# Reading an antibody interface on a Streptomyces acyl carrier protein

The target was an acyl carrier protein from Streptomyces, a small helical protein of the kind that holds growing acyl chains during biosynthesis.

Target sequence: MSELTLPDLVEIFRQCAGEAEGADLQSDDVGDRELAALGYDSLALLEAISHVERKYAIGMPDAETRIRTLNEFLDEANEQLTRQP

Starting antibody Fv: VH: DVQLQESGPSLVKPSQTLSLTCSVTGDVFGHSKWSWIRKFPGNRLEYMGFVRNSGSTGYNPSLKSRISITRDTSKNQYYLDLNSVTTEDTATYYCANILRDYWGQGTLVTVSA VL: DIVLTQSPATLSVTPGNSVSLSCRASQSIEERLHWYQQKSHESPRLLIKYASQLMSGIPSRFSGSGSGTDFTLSINSVETEDFGMYFCQQSYESIRTFGGGTKLEIK

Folding the sequences together gives this model.
Amino acid sequence: MSELTLPDLVEIFRQCAGEAEGADLQSDDVGDRELAALGYDSLALLEAISHVERKYAIGMPDAETRIRTLNEFLDEANEQLTRQP
Amino acid sequence: DVQLQESGPSLVKPSQTLSLTCSVTGDVFGHSKWSWIRKFPGNRLEYMGFVRNSGSTGYNPSLKSRISITRDTSKNQYYLDLNSVTTEDTATYYCANILRDYWGQGTLVTVSA
Amino acid sequence: DIVLTQSPATLSVTPGNSVSLSCRASQSIEERLHWYQQKSHESPRLLIKYASQLMSGIPSRFSGSGSGTDFTLSINSVETEDFGMYFCQQSYESIRTFGGGTKLEIK
């Protein structure tokens, strides 16, 4: 019953779209910074969503309209993970 | 399994700060978001807010000027502070991990002069 | 701000009969509606997640339906242990909200 973690998600974004900008990736507040402020655009977000959907076999429909931060991404993904039997 | 237990005073005077502790034991690894919920007399539930192990928080807008939720992950303890209480804050307070449906047993706090 | 309106406020039922409880959202919340039971002196207990997914250990006489704004919890052949409060809760926003509750009384 492991949640997707912030370190996991940071690595997924790095693989999909490269290193974050404007913030220390080790800081406690990186999860609440706007994705745009980290240098991630909507394409990066969509690619990260697709990666998570494939890796964890979940659906995240329309999630890009609700996700503005890494923590919001984690919340959405972990909610969807609890829907699996 | 994860067990949650609320602790703190059962009586608080108006205008004071209500402070509660949630102690979490058991298999806590892999759980990172902890919430406070309260039940009023009359059986209405209110979601108060959450804290992540990272320290990130979110608060119910109706409480955001008075509420603080903090943590000490080394002790697996999560704290609620509610400032400037009135008798309308009399409720049973629960800590929970909502995603996994883990709840404490609840603690009744009465606000009375 | 998502408001959940539950009706009726109180529902009296003879054991063995079936009931339906309503929850209406002030905007579409898709299927992100969950049902909780709270008996006297107990913590809330999740019955159904995502409108219709019955939790492990919950009797099959409980079921849920709906999406968007209108949701129903159904209890087929109510038993005496079913009395108590029933709450809906939305997870569409990060700050969750609960409905006002329906009290199920055994007639």

The site lay mainly on helices near the target's C-terminus, where acidic Asp75, Glu76 and Glu79 sat between basic Arg66 and Arg83. It also took in Asn71, Asn78 and Thr82, and reached to Glu3 and Asp32. Binder residues are prefixed H: for the heavy chain or L: for the light, numbered sequentially along each; target residues have no prefix.

Every structure and outcome here was a model's prediction, untested by experiment. Each mutant was built on the current lead, initially the starting Fv, and compared with it.

## L:Tyr50 to Arg

For L:Tyr50 to Arg, the prediction was much weaker binding. This CDR-L2 tyrosine had hydrogen-bonded to Glu79 and rested against Arg83, whereas the mutant could not be placed reliably. Arginine might suit Glu79, but it probably replaced a useful ring with a positive charge next to Arg83.

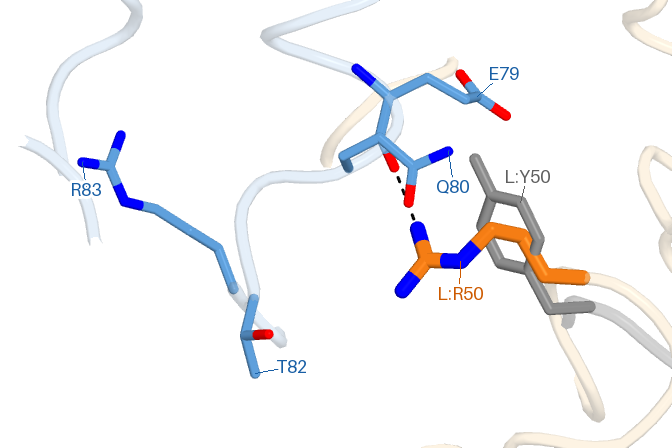
L:Tyr50 to Arg near Glu79, Thr82 and Arg83, with the old side chain gray, the new one orange and target residues blue. In every panel, a dashed line is a polar contact in that particular model; the description keeps to bonds found in a majority of the models.

## H:Ile98 to Leu, L:Met55 to Val and L:Ser94 to Asn

Following H:Ile98 to Leu, L:Met55 to Val and L:Ser94 to Asn, the Fv was predicted to bind more weakly. These residues, in CDR-H3, CDR-L2 and CDR-L3 respectively, had made no consistent target contact, yet the mutant's placement became uncertain. The contacts did not explain the loss.

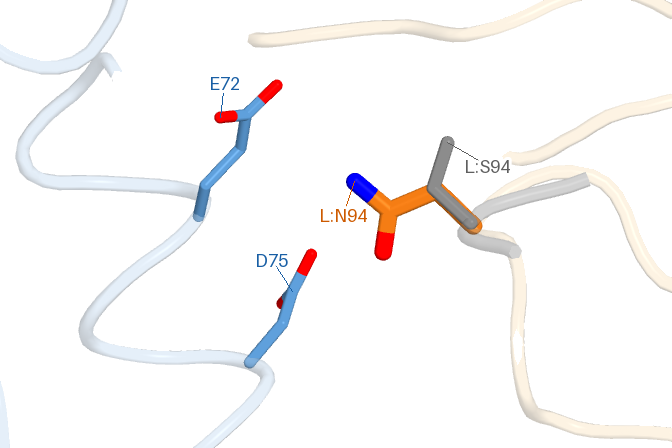
L:Ser94 to Asn, overlaid on the lead's pose near Glu72 and Asp75.

## H:Ser32 to Gly

Per the model, H:Ser32 to Gly moved binding sharply downward. The CDR-H1 serine had hydrogen-bonded to Glu3, and no dependable complex emerged without it. Glycine has no side chain and allows more backbone freedom, so it may have loosened the loop that met Glu3.

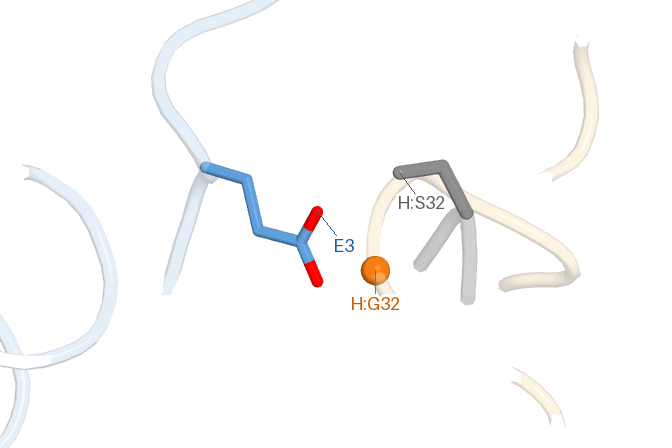
H:Ser32 to Gly, overlaid on the lead's pose beside Glu3.

## H:Leu99 to Pro, L:Arg32 to Glu and L:Tyr92 to Arg

With H:Leu99 to Pro, L:Arg32 to Glu and L:Tyr92 to Arg aboard, expected affinity fell steeply. The leucine had nestled against Glu3, Asn78, Glu79 and Thr82, the arginine had paired with Glu76, and the tyrosine had leaned on Arg66. The mutant found no settled position. Proline could have distorted CDR-H3, and both new charges risked repulsion from those former partners, but the effects could not be separated.

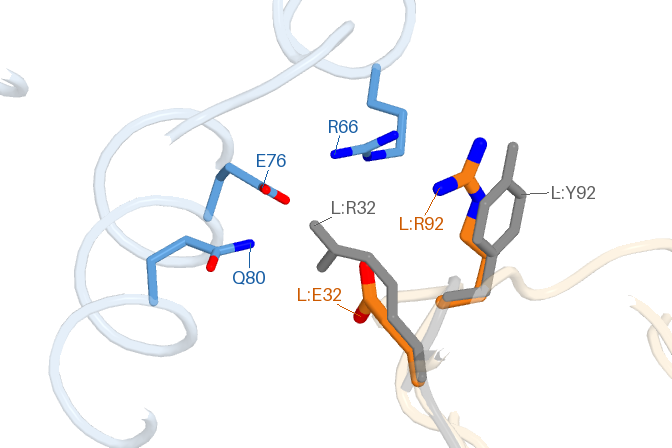
L:Arg32 to Glu and L:Tyr92 to Arg, overlaid on the lead's pose near Arg66, Glu76 and Gln80.

## H:Arg100 to Phe, L:Tyr50 to Phe and L:Ser91 to Asp

The mutant combining H:Arg100 to Phe, L:Tyr50 to Phe and L:Ser91 to Asp drew a prediction of far weaker binding. Its orientation was unresolved. H:Arg100 had only brushed Met1, Glu3 and Thr82, and L:Ser91 had grazed Glu79. Phenylalanine at L:50 lacked the hydroxyl for bonding to Glu79, while the aspartate put a like charge nearby. Any of the three swaps could have contributed.

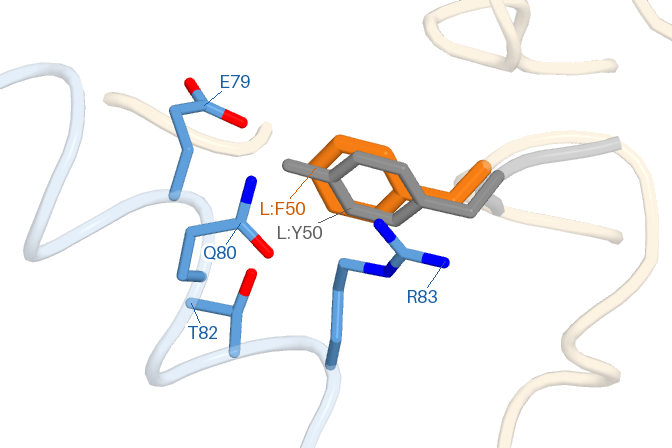
L:Tyr50 to Phe, overlaid on the lead's pose near Glu79, Thr82 and Arg83.

## H:Leu99 to Asn

After H:Leu99 to Asn, modelled binding was much weaker. The leucine's contacts with Glu3, Asn78, Glu79 and Thr82 gave way to an uncertain complex. Even polar residues offer carbon surfaces, and leucine probably covered these better than a polar amide could.

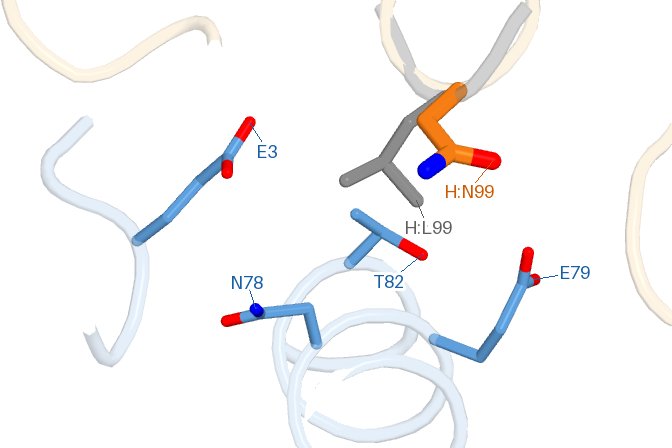
H:Leu99 to Asn, overlaid on the lead's pose among Glu3, Asn78, Glu79 and Thr82.

## H:Ser56 to Ala

In the model, H:Ser56 to Ala sent binding well below that of the current lead. This CDR-H2 serine had hydrogen-bonded to the target's Asp32, and the mutant had no trustworthy placement. Since only a hydroxyl was removed, that small polar contact apparently mattered a great deal.

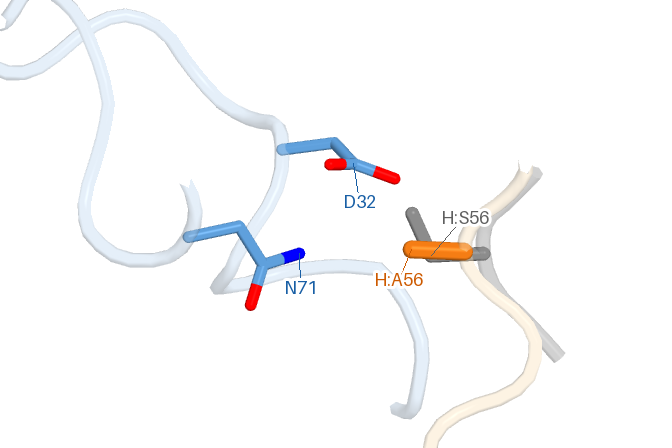
H:Ser56 to Ala, overlaid on the lead's pose near the target's Asp32 and Asn71.

## L:Arg32 to Leu

When the Fv carried L:Arg32 to Leu, its predicted affinity dropped heavily. The CDR-L1 arginine had formed a salt bridge with Glu76 while lying close to positively charged Arg66. Leucine removed both the attraction and the possible repulsion, and no clear binding mode remained. The salt bridge seemed to outweigh the awkward neighbor.

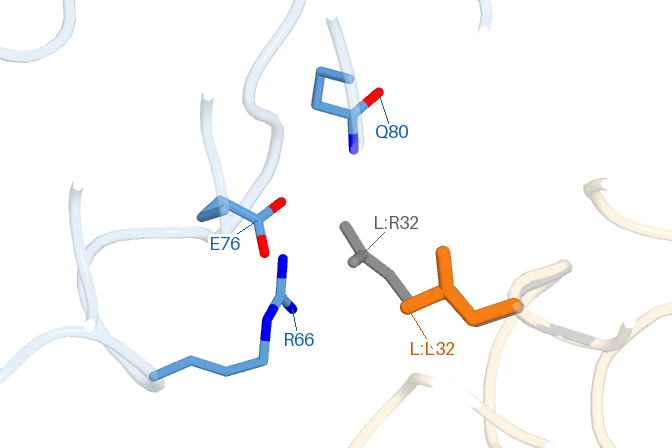
L:Arg32 to Leu, overlaid on the lead's pose near Arg66, Glu76 and Gln80.

## H:Ser32 to Gly, H:Ser54 to Arg and L:Arg32 to Val

For H:Ser32 to Gly, H:Ser54 to Arg and L:Arg32 to Val, the computed verdict was far weaker binding. The model could not settle on a complex. H:Ser54 had lacked a regular partner, but the other swaps removed residues bonded to Glu3 and Glu76. The glycine had already been costly alone, so the new arginine's effect was unreadable.

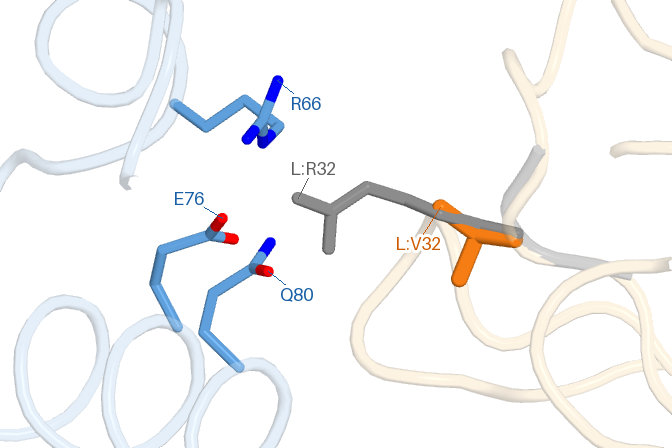
L:Arg32 to Val, overlaid on the lead's pose near Arg66, Glu76 and Gln80.

## L:Tyr92 to Phe

Following L:Tyr92 to Phe, the Fv was expected to bind about as strongly as before. The CDR-L3 tyrosine had lain against Arg66, which phenylalanine only skimmed, and L:Glu31 lost its packing against Arg83. Neither the hydroxyl nor that close fit appeared essential. The swap was not kept, leaving the starting Fv as the current lead.

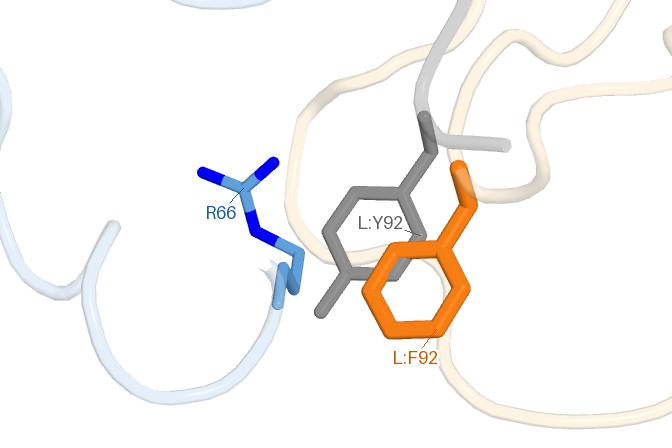
L:Tyr92 to Phe beside Arg66.

## H:Val28 to Ser, H:Ser32 to Asp and L:Glu31 to Asp

Per the model, H:Val28 to Ser, H:Ser32 to Asp and L:Glu31 to Asp moved binding upward, and this mutant became the current lead. Position H:28 made no lasting contact before or after. H:Asp32 retained a hydrogen bond to Glu3, now involving the backbone. The shorter L:Asp31 kept the salt bridge to Arg83 without the earlier packing.

Elsewhere, H:Arg100 gained a salt bridge to Glu3, and L:Arg32 gained one to Glu79 while also approaching Arg83. Better charge pairing may have accounted for the gain, but no single swap could be credited.

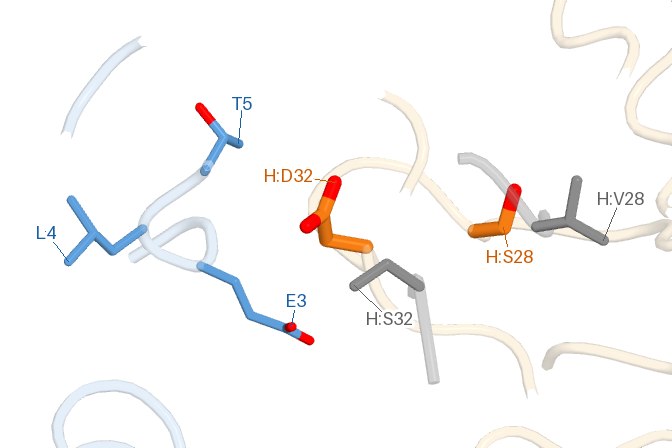
H:Ser32 to Asp and H:Val28 to Ser near Glu3, Leu4 and Thr5.

## H:Asp32 to Gly

With H:Asp32 to Gly, expected affinity fell far below that of the current lead. The backbone hydrogen bond to Glu3 disappeared and the Fv shifted. H:Arg52 gained a salt bridge to the target's Asp32, but H:Leu99 left Asn78 and L:Ser91 lost a hydrogen bond it had in the lead to Glu79. Glycine had now been costly in place of both serine and aspartate, suggesting that a side chain here helped hold the loop's shape.

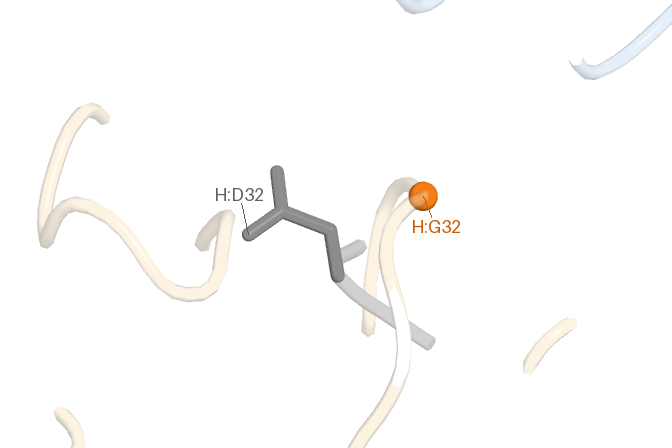
H:Asp32 to Gly, with the earlier binder overlaid on the new pose and no target residue near enough to draw.

## H:Leu99 to Tyr, L:Tyr50 to Asp and L:Ser94 to Asn

The prediction for H:Leu99 to Tyr, L:Tyr50 to Asp and L:Ser94 to Asn was a large loss of binding. No reliable arrangement was found. Tyrosine may have crowded the leucine's niche at Asn78, Glu79 and Thr82. The aspartate removed the ring against Arg83 and faced acidic Glu79, while asparagine replaced a serine that now hydrogen-bonded to Asp75. Their separate costs were unknown.

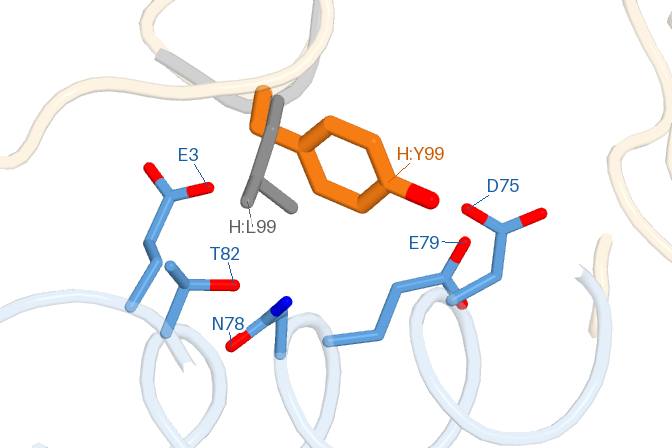
H:Leu99 to Tyr, overlaid on the lead's pose near Asp75, Asn78, Glu79 and Thr82.

## H:Lys33 to Arg, L:Arg32 to Lys and L:Tyr50 to Asp

After H:Lys33 to Arg, L:Arg32 to Lys and L:Tyr50 to Asp, modelled binding was far weaker. The mutant's position was again doubtful. H:Lys33 had paired with Asp75, and L:Arg32 with Glu76 and Glu79. Their replacements preserved charge but altered reach and hydrogen-bonding geometry. Because the tyrosine's contacts with Glu79 and Arg83 were also at stake, the two conservative swaps could not be judged alone.

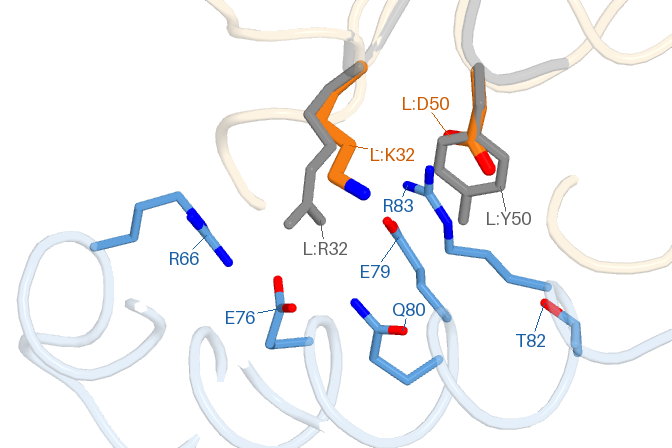
L:Arg32 to Lys and L:Tyr50 to Asp, overlaid on the lead's pose near Arg66, Glu76, Glu79 and Arg83.

## L:Glu93 to Gly

In the model, L:Glu93 to Gly moved binding upward, and the swap was kept. Neither residue at this CDR-L3 position touched the target consistently, although H:His31 now settled against Glu3. Removing a negative charge near an acidic target, or freeing the loop, might have helped; the contacts offered no direct explanation.

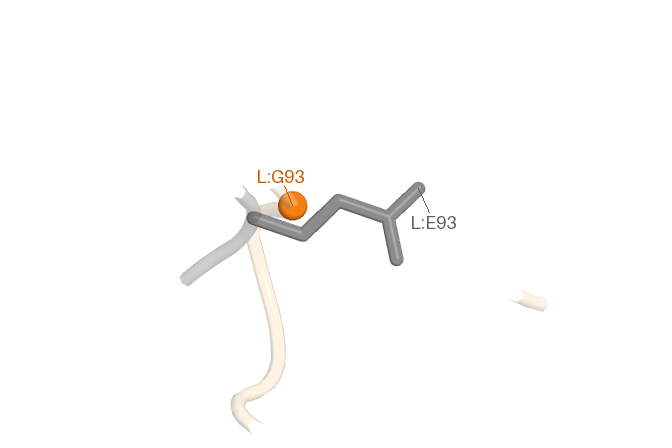
L:Glu93 to Gly, with the earlier binder overlaid on the new pose and no target residue near enough to draw.

## The resulting design

The best design carried H:Val28 to Ser, H:Ser32 to Asp, L:Glu31 to Asp and L:Glu93 to Gly. It was predicted to bind far better than the starting Fv, with moderate confidence in the interface.

Final sequence: VH: DVQLQESGPSLVKPSQTLSLTCSVTGDSFGHDKWSWIRKFPGNRLEYMGFVRNSGSTGYNPSLKSRISITRDTSKNQYYLDLNSVTTEDTATYYCANILRDYWGQGTLVTVSA VL: DIVLTQSPATLSVTPGNSVSLSCRASQSIEDRLHWYQQKSHESPRLLIKYASQLMSGIPSRFSGSGSGTDFTLSINSVETEDFGMYFCQQSYGSIRTFGGGTKLEIK

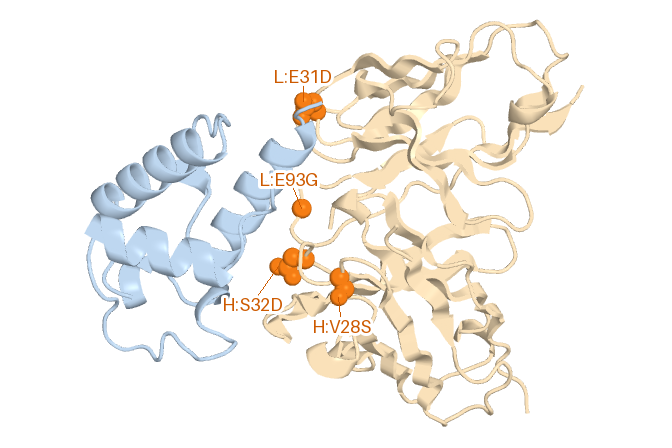
The whole final complex, with the target pale blue, the binder pale orange and side chains that differ from the start as orange spheres.

## What this target wanted from a binder

The predictions favored positive side chains facing the acidic center: H:Lys33 and H:Arg52 at Asp75, L:Arg32 at Glu76, and L:Arg96 at Glu79. Acidic L:Glu30 and L:Asp31 met the flanking Arg66 and Arg83, and L:Lys49 bonded to the Thr82 backbone. Of these, only L:Arg32 was changed in isolation.

Single swaps also supported leucine at H:99 against Asn78, Glu79 and Thr82, tyrosine at L:50 between Glu79 and Arg83, and a serine hydroxyl at H:56 for the target's Asp32. Serine or aspartate at H:32 maintained the link to Glu3, which H:His31 also engaged in the final design. Position L:92 accepted either tyrosine or phenylalanine, and L:93 did better with glycine than glutamate.

The predictions argued against glycine at H:32, asparagine at H:99, alanine at H:56, arginine at L:50 and leucine at L:32. Overall, they favored preserving these direct contacts while adjusting the residues around them.